Designing a nanobody against a halobacterial DUF7344 protein

The target, a DUF7344 domain-containing protein from Halobacteria (possibly just one domain of it): MVGPQEADETANTVFEILSHQRRRYALECLREYENPLPLADLADEVAVREYDASLPEISAETVKRVYLSLYHTHVPKLAAAEYVRYSQDRDTVTLRVHSEQAEHLRAQLESSRPVTN

The starting nanobody: QVQLQESGGGLVQAGGSLRLSCAASGSTFSIKAMGWYRQAPGKEREFVAGINRDGNTNYADSVKGRFTISRDNDTVYLQMNSLKPEDTAVYYCAASLLMVLPYRGAVDYWGQGTQVTVSS

Backbone model:
């Protein structure tokens, strides 16, 4: 539930971004890394988190599907919402310099997950 | 098959220095990140420092400014200066097929550990 129309659209965008596990894992990884990360490496990171398994235990086909989903859907959504910057030339993703939304997102992600060691 | 061999632990007086090293061998996959974790008695294993293939480093707040991590191929080093009794722990070498080590679930290989004891 959100306030005025403009706040409603902003809040809906944030909720839509946070509604997909793959986007949440991608943001967590980029937050921890803080440098441009090749999309292929991001796909590996996300796949490991989604499957709770080591990379050799995850099929190459599965990682490819994660990569393609990031490339075609999730990175464009994150970039449009200004959470990330994508470099086509390098095929890299970077958390945006102006990341007040990312700080709030990080706090929300931490509060919504079970603590694990 | 991947083996991590640590060396350099020991007993040192507070304020002293130690240099840990760890060499990885036997991997058929690219080791993208290496680093160190530590575990004091009765505590959970905690991240200390990590370095990836791009040379990016990360440190736990408790060791920033005192410890320096470096890497040469599949060998990682930890220079530990200004040691405190609170640094006493078993130090474990860690290696990952992923770029980011602070996420503990990303560690693919662990060393046997080397004891570091800092006396006051």
């Amino acid at each position: 539930m959100v306030g005025p129309q403009e706040a409603d659209e902003t809040a809906n965008t944030v909720f839509e971004i946070l509604s997909h596990q793959r986007r949440r894992y991608a943001l967590e990884c980029l937050r921890e890394y803080e440098n441009p990360l090749p999309l292929a490496d991001l796909a590996d990171e996300v796949a490991v988190r989604e499957y709770d398994a080591s990379l050799p235990e995850i099929s190459a086909e599965t990682v490819k599907r994660v990569y393609l989903s990031l490339y075609h859907t999730h990175v464009p959504k994150l970039a449009a919402a200004e959470y990330v910057r994508y470099s086509q030339d390098r095929d890299t993703v970077t958390l945006r310099v102006h990341s007040e939304q990312a700080e709030h997102l990080r706090a929300q992600l931490e509060s919504s997950r079970p603590v694990t060691n | 098959q991947v083996q991590l061999q640590e060396s350099g632990g020991g007993l040192v007086q507070a304020g002293g220095s130690l240099r840990l090293s760890c060499a990885a061998s036997g991997s058929t996959f690219s080791i993208k990140a290496m680093g160190w974790y530590r575990q004091a008695p009765g505590k959970e294993r905690e991240f200390v420092a990590g370095i990836n293939r791009d040379g990016n480093t990360n440190y736990a707040d408790s060791v920033k400014g005192r410890f320096t991590i470096s890497r040469d191929n599949d060998t990682v080093y930890l220079q530990m200066n200004s040691l405190k009794p609170e640094d006493t722990a078993v130090y474990y070498c860690a290696a990952s097929l992923l770029m980011v080590l602070p996420y503990r679930g990303a560690v693919d290989y662990w060393g046997q550990g080397t004891q570091v004891t800092v006396s006051s």

The site was largely helical and rich in acidic residues, including target E32, D41, D44 and E45, with nonpolar surface at Y33, L37, V48, L55 and P56. All three CDR loops of the binder met it. Residues are numbered sequentially along each chain, not by an antibody scheme. Every complex was modeled, and every binding outcome was predicted rather than measured.

Round 1 changed L to F at position 97 in the binder's CDR3, where leucine rested on target P56. Predicted affinity rose, and the variant became the working design. F97 covered both target L55 and P56, probably because the ring spanned more of this nonpolar patch. Binder D108 also gained a hydrogen bond to target S54, while binder N52 lost its packing against target Y33.

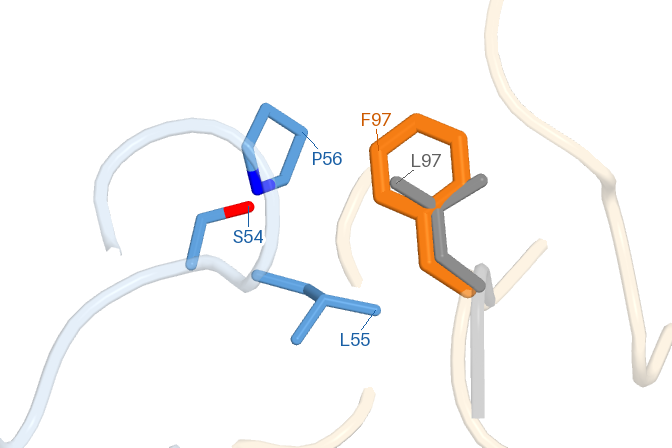
L to F at position 97, with the old side chain gray, the new one orange, and target S54, L55 and P56 blue. Here and below, any dashes link polar atoms that lie close in one sampled model; the text goes by what most predictions agree on, which may be fewer bonds.

Round 2 tried V to Q at position 100 in CDR3. The valine lay against target E32, Y33 and E45, with a backbone hydrogen bond to E45. Predicted binding was greatly reduced, and no reliable pose emerged. The longer, polar glutamine may have fitted this spot poorly.

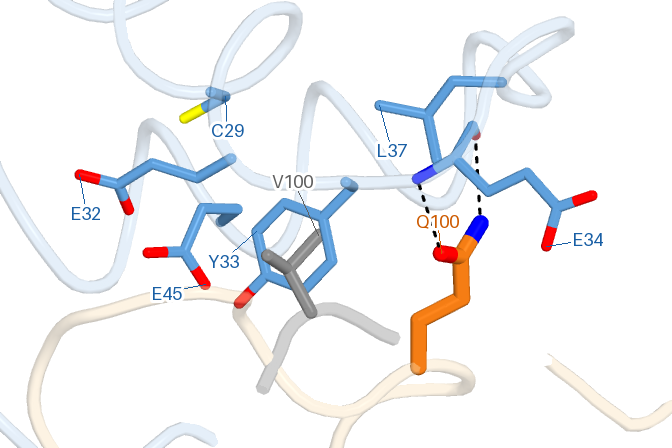
V to Q at position 100, near target E32, Y33 and E45.

Round 3 changed F to T at position 97, replacing the ring that covered target L55 and P56. Predicted affinity fell sharply. The binder could not be placed with confidence, but threonine was plausibly too small and polar for the patch.

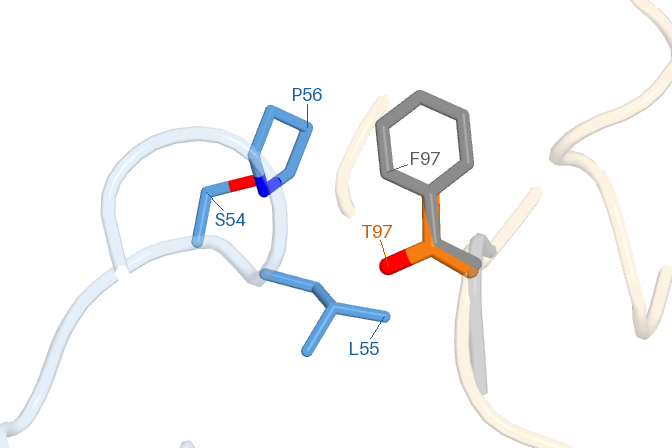
F to T at position 97, overlaid on the earlier pose beside target S54, L55 and P56.

Round 4 substituted P to R at position 102, a CDR3 position with no stable target contact. This was predicted to boost binding and was kept. R102 only grazed target E32, and binder F29 lost its contact with target P56. Attraction to the acidic surface may have helped, though the contacts alone did not explain the gain.

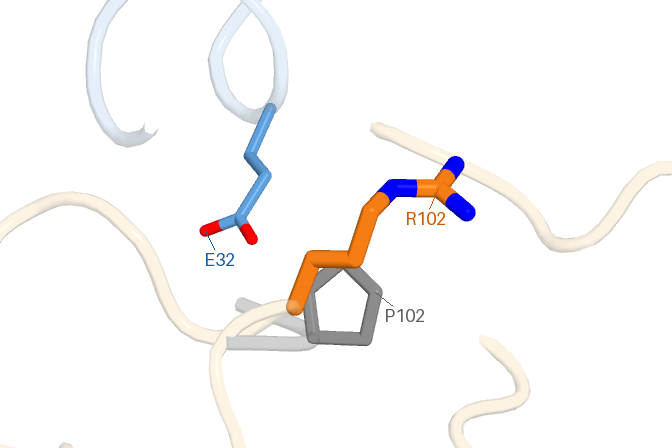
P to R at position 102, with target E32.

Round 5 combined N to P at position 52, L to I at position 98 and G to F at position 105. In CDR2, N52 hydrogen-bonded to target Y33; in CDR3, L98 sat against target D44, E45 and V48, and G105 brushed V48. The variant underperformed badly in silico and had no dependable pose. Proline could not have supplied asparagine's hydrogen bond, but no single substitution could be blamed.

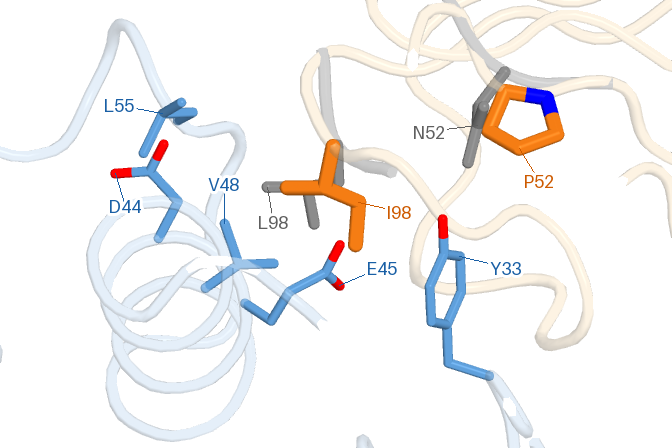
L to I at position 98 and N to P at position 52, overlaid on the earlier pose near target Y33, D44, E45 and V48.

Round 6 brought together G to R at position 50, I to N at position 51 and Y to G at position 103. The first two, in CDR2, had no consistent target contact, while Y103 in CDR3 leaned on target R49. Predicted binding was improved, and all three entered the working design. Binder R50 and N56 now lay against target Y33, N51 still lacked a partner, and G103 scarcely reached target R49. Fuller coverage of Y33 was a likely benefit, although this round could not separate the substitutions.

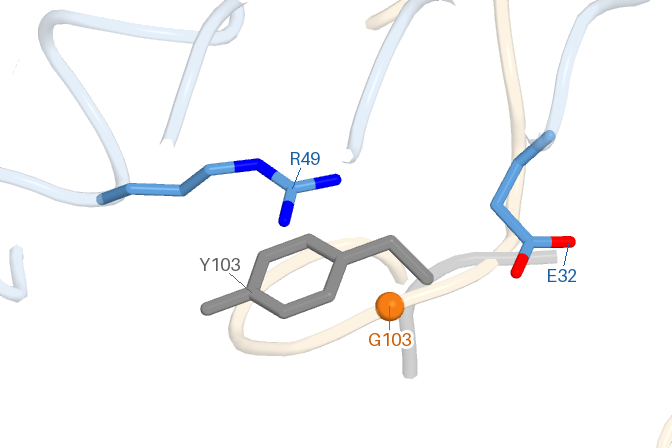
Y to G at position 103, with target E32 and R49.

Round 7 changed R to N at position 53 in CDR2, where arginine formed a salt bridge with target D41. This was predicted to be very harmful. N53 held no lasting contact, presumably because it lacked both the charge and the reach to pair with the aspartate.

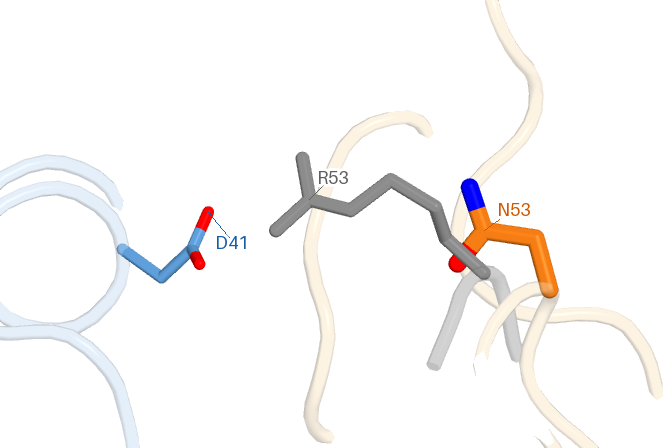
R to N at position 53, with target D41.

In round 8 the substitution was L to N at position 98, whose leucine nestled among target D44, E45 and V48. Predicted affinity fell steeply, leaving the pose uncertain. Even among acids, this position seemed to need a nonpolar group to meet V48 and the carbon portions of the acidic side chains.

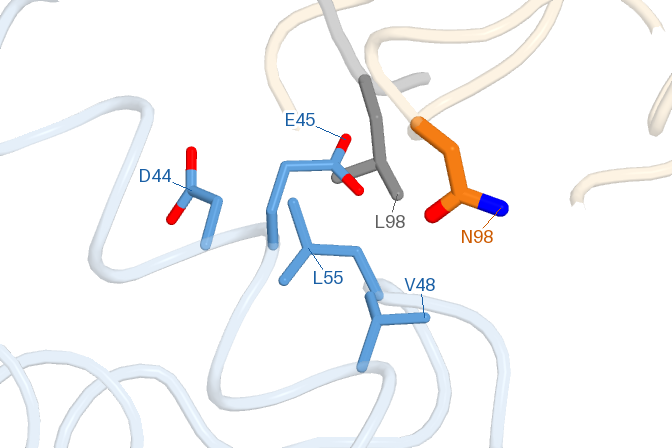
L to N at position 98, near target D44, E45 and V48.

Round 9 tested V to T at position 100, the valine touching target E32, Y33 and E45. It was predicted to diminish binding greatly, and no trustworthy pose resulted. Threonine has nearly valine's shape, with a hydroxyl in place of a methyl. Together with round 2, this suggested that added polarity was costly even without added size.

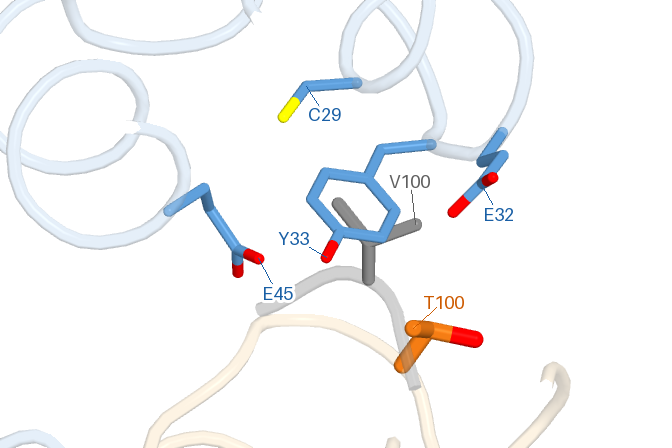
V to T at position 100, near target C29, E32, Y33 and E45.

Round 10 made the substitution F to P at position 97, over target L55 and P56. Predicted binding was much reduced, with no clear placement of the binder. Like threonine, proline probably covered too little of the patch, and it may also have bent the loop.

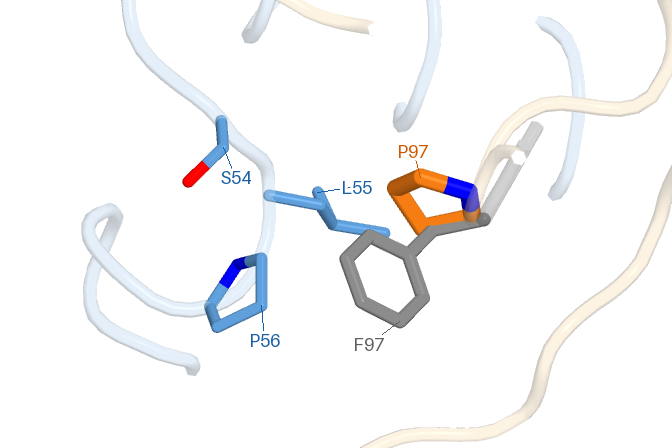
F to P at position 97, beside target S54, L55 and P56.

Round 11 changed K to H at position 32 in the binder's CDR1, where lysine made salt bridges to target D41 and D44. The variant underperformed by a wide margin in silico, and its pose was unresolved. Histidine, shorter and mostly uncharged at neutral pH, was likely a poor partner for these carboxylates.

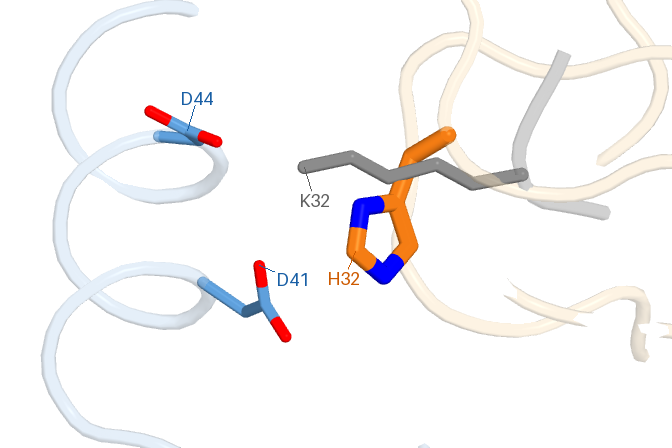
K to H at binder position 32, with target D41 and D44.

Round 12 tried M to P at position 99 in CDR3. Methionine lay across target Y33, L37 and D41, and its backbone hydrogen-bonded to target E45. Predicted affinity fell a long way, and the modeling gave no firm pose. Proline has neither a long side chain nor a backbone NH, so both kinds of contact may have suffered.

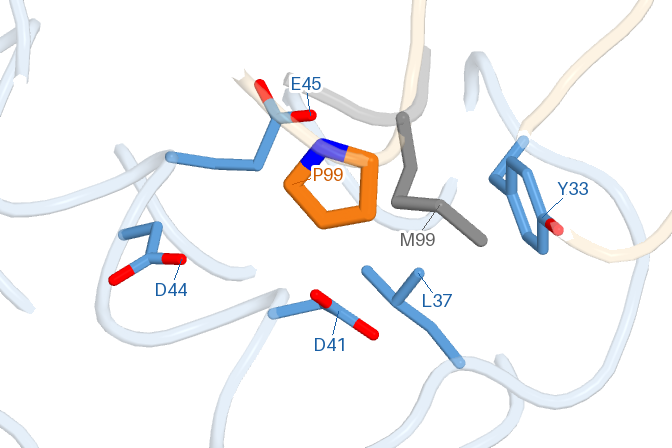
M to P at position 99, overlaid on the earlier pose near target Y33, L37, D41 and E45.

Round 13 substituted L to R at position 98, the leucine against target D44, E45 and V48. This was predicted to be strongly harmful, and no convincing pose was found. A positive charge might have seemed suited to the acids, but as in round 8, the position appeared to depend on leucine's nonpolar fit.

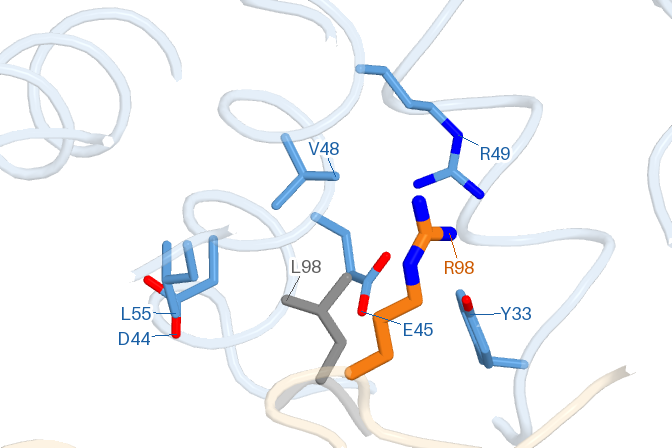
L to R at position 98, near target D44, E45, V48 and R49.

Round 14 changed R to G at position 50, restoring the starting residue where arginine rested on target Y33. Predicted binding was sharply reduced. Glycine made no stable contact, and binder N56 also lost its packing against Y33. This isolated one substitution from round 6 and suggested that R50 mattered for covering the tyrosine, at least with N51 and G103 present.

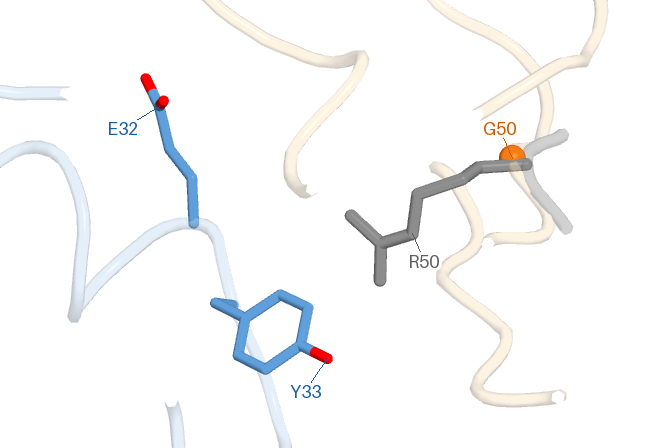
R to G at position 50, with target E32 and Y33.

Round 15 combined K to H at position 32, D to V at position 54 and R to Y at position 102. Binder K32 paired with target D41 and D44, and D54 in CDR2 skimmed target Y33 and P38. Binder R102 by now lay against target E32 and formed a salt bridge with it. The combination was predicted to diminish binding severely and gave no reliable pose. Given round 11, the histidine alone could have accounted for this, so the other substitutions could not be judged.

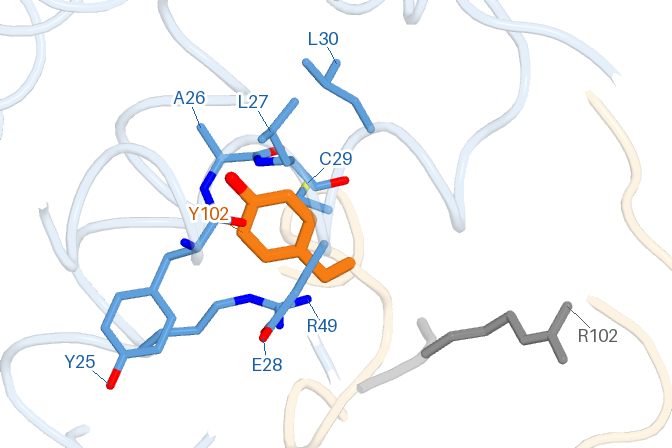
R to Y at position 102, overlaid on the earlier pose near target Y25, E28, C29 and R49.

Round 16 changed R to N at position 102, the arginine paired with target E32. Predicted affinity fell heavily, and the binder's placement was uncertain. As in round 4, arginine fared better than a short, neutral residue, plausibly through its charge and reach.

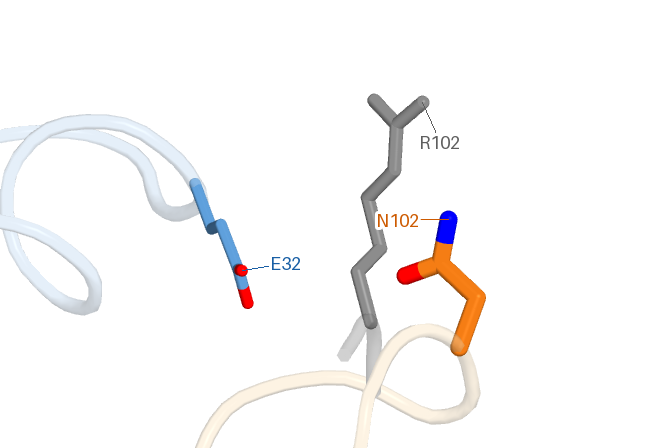
R to N at position 102, with target E32.

The best design overall was the working design from round 6. It carried L to F at position 97, P to R at position 102, G to R at position 50, I to N at position 51 and Y to G at position 103. It far outperformed the starting nanobody in silico, though its interface was modeled with only moderate confidence.

Its sequence: QVQLQESGGGLVQAGGSLRLSCAASGSTFSIKAMGWYRQAPGKEREFVARNNRDGNTNYADSVKGRFTISRDNDTVYLQMNSLKPEDTAVYYCAASFLMVLRGRGAVDYWGQGTQVTVSS

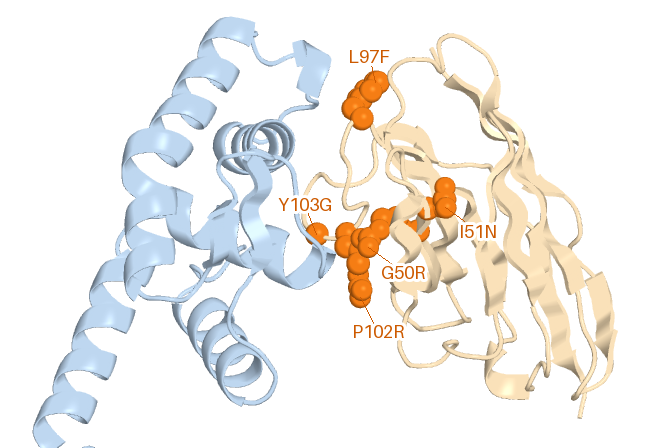
The whole final complex, with the target pale blue, the binder pale orange and the side chains that differ from the start as orange spheres.

Against this target, the predictions favored a nonpolar CDR3 core bordered by long, positively charged side chains. The core was an aromatic F97 over target L55 and P56, L98 against target D44, E45 and V48, and M99 and V100 against target Y33, with backbone hydrogen bonds to E45. Around it, binder K32 paired with target D41 and D44, R53 with target D41, and R102 with target E32, while R50 joined N52 and N56 around target Y33. The model also linked binder N58 to target E34, R104 to target D52 and D108 to target S54, although no round tested those positions. The predictions argued against putting polar residues or proline into the core, even beside acidic target residues, and against replacing K32, R50, R53 or R102 with shorter, neutral side chains.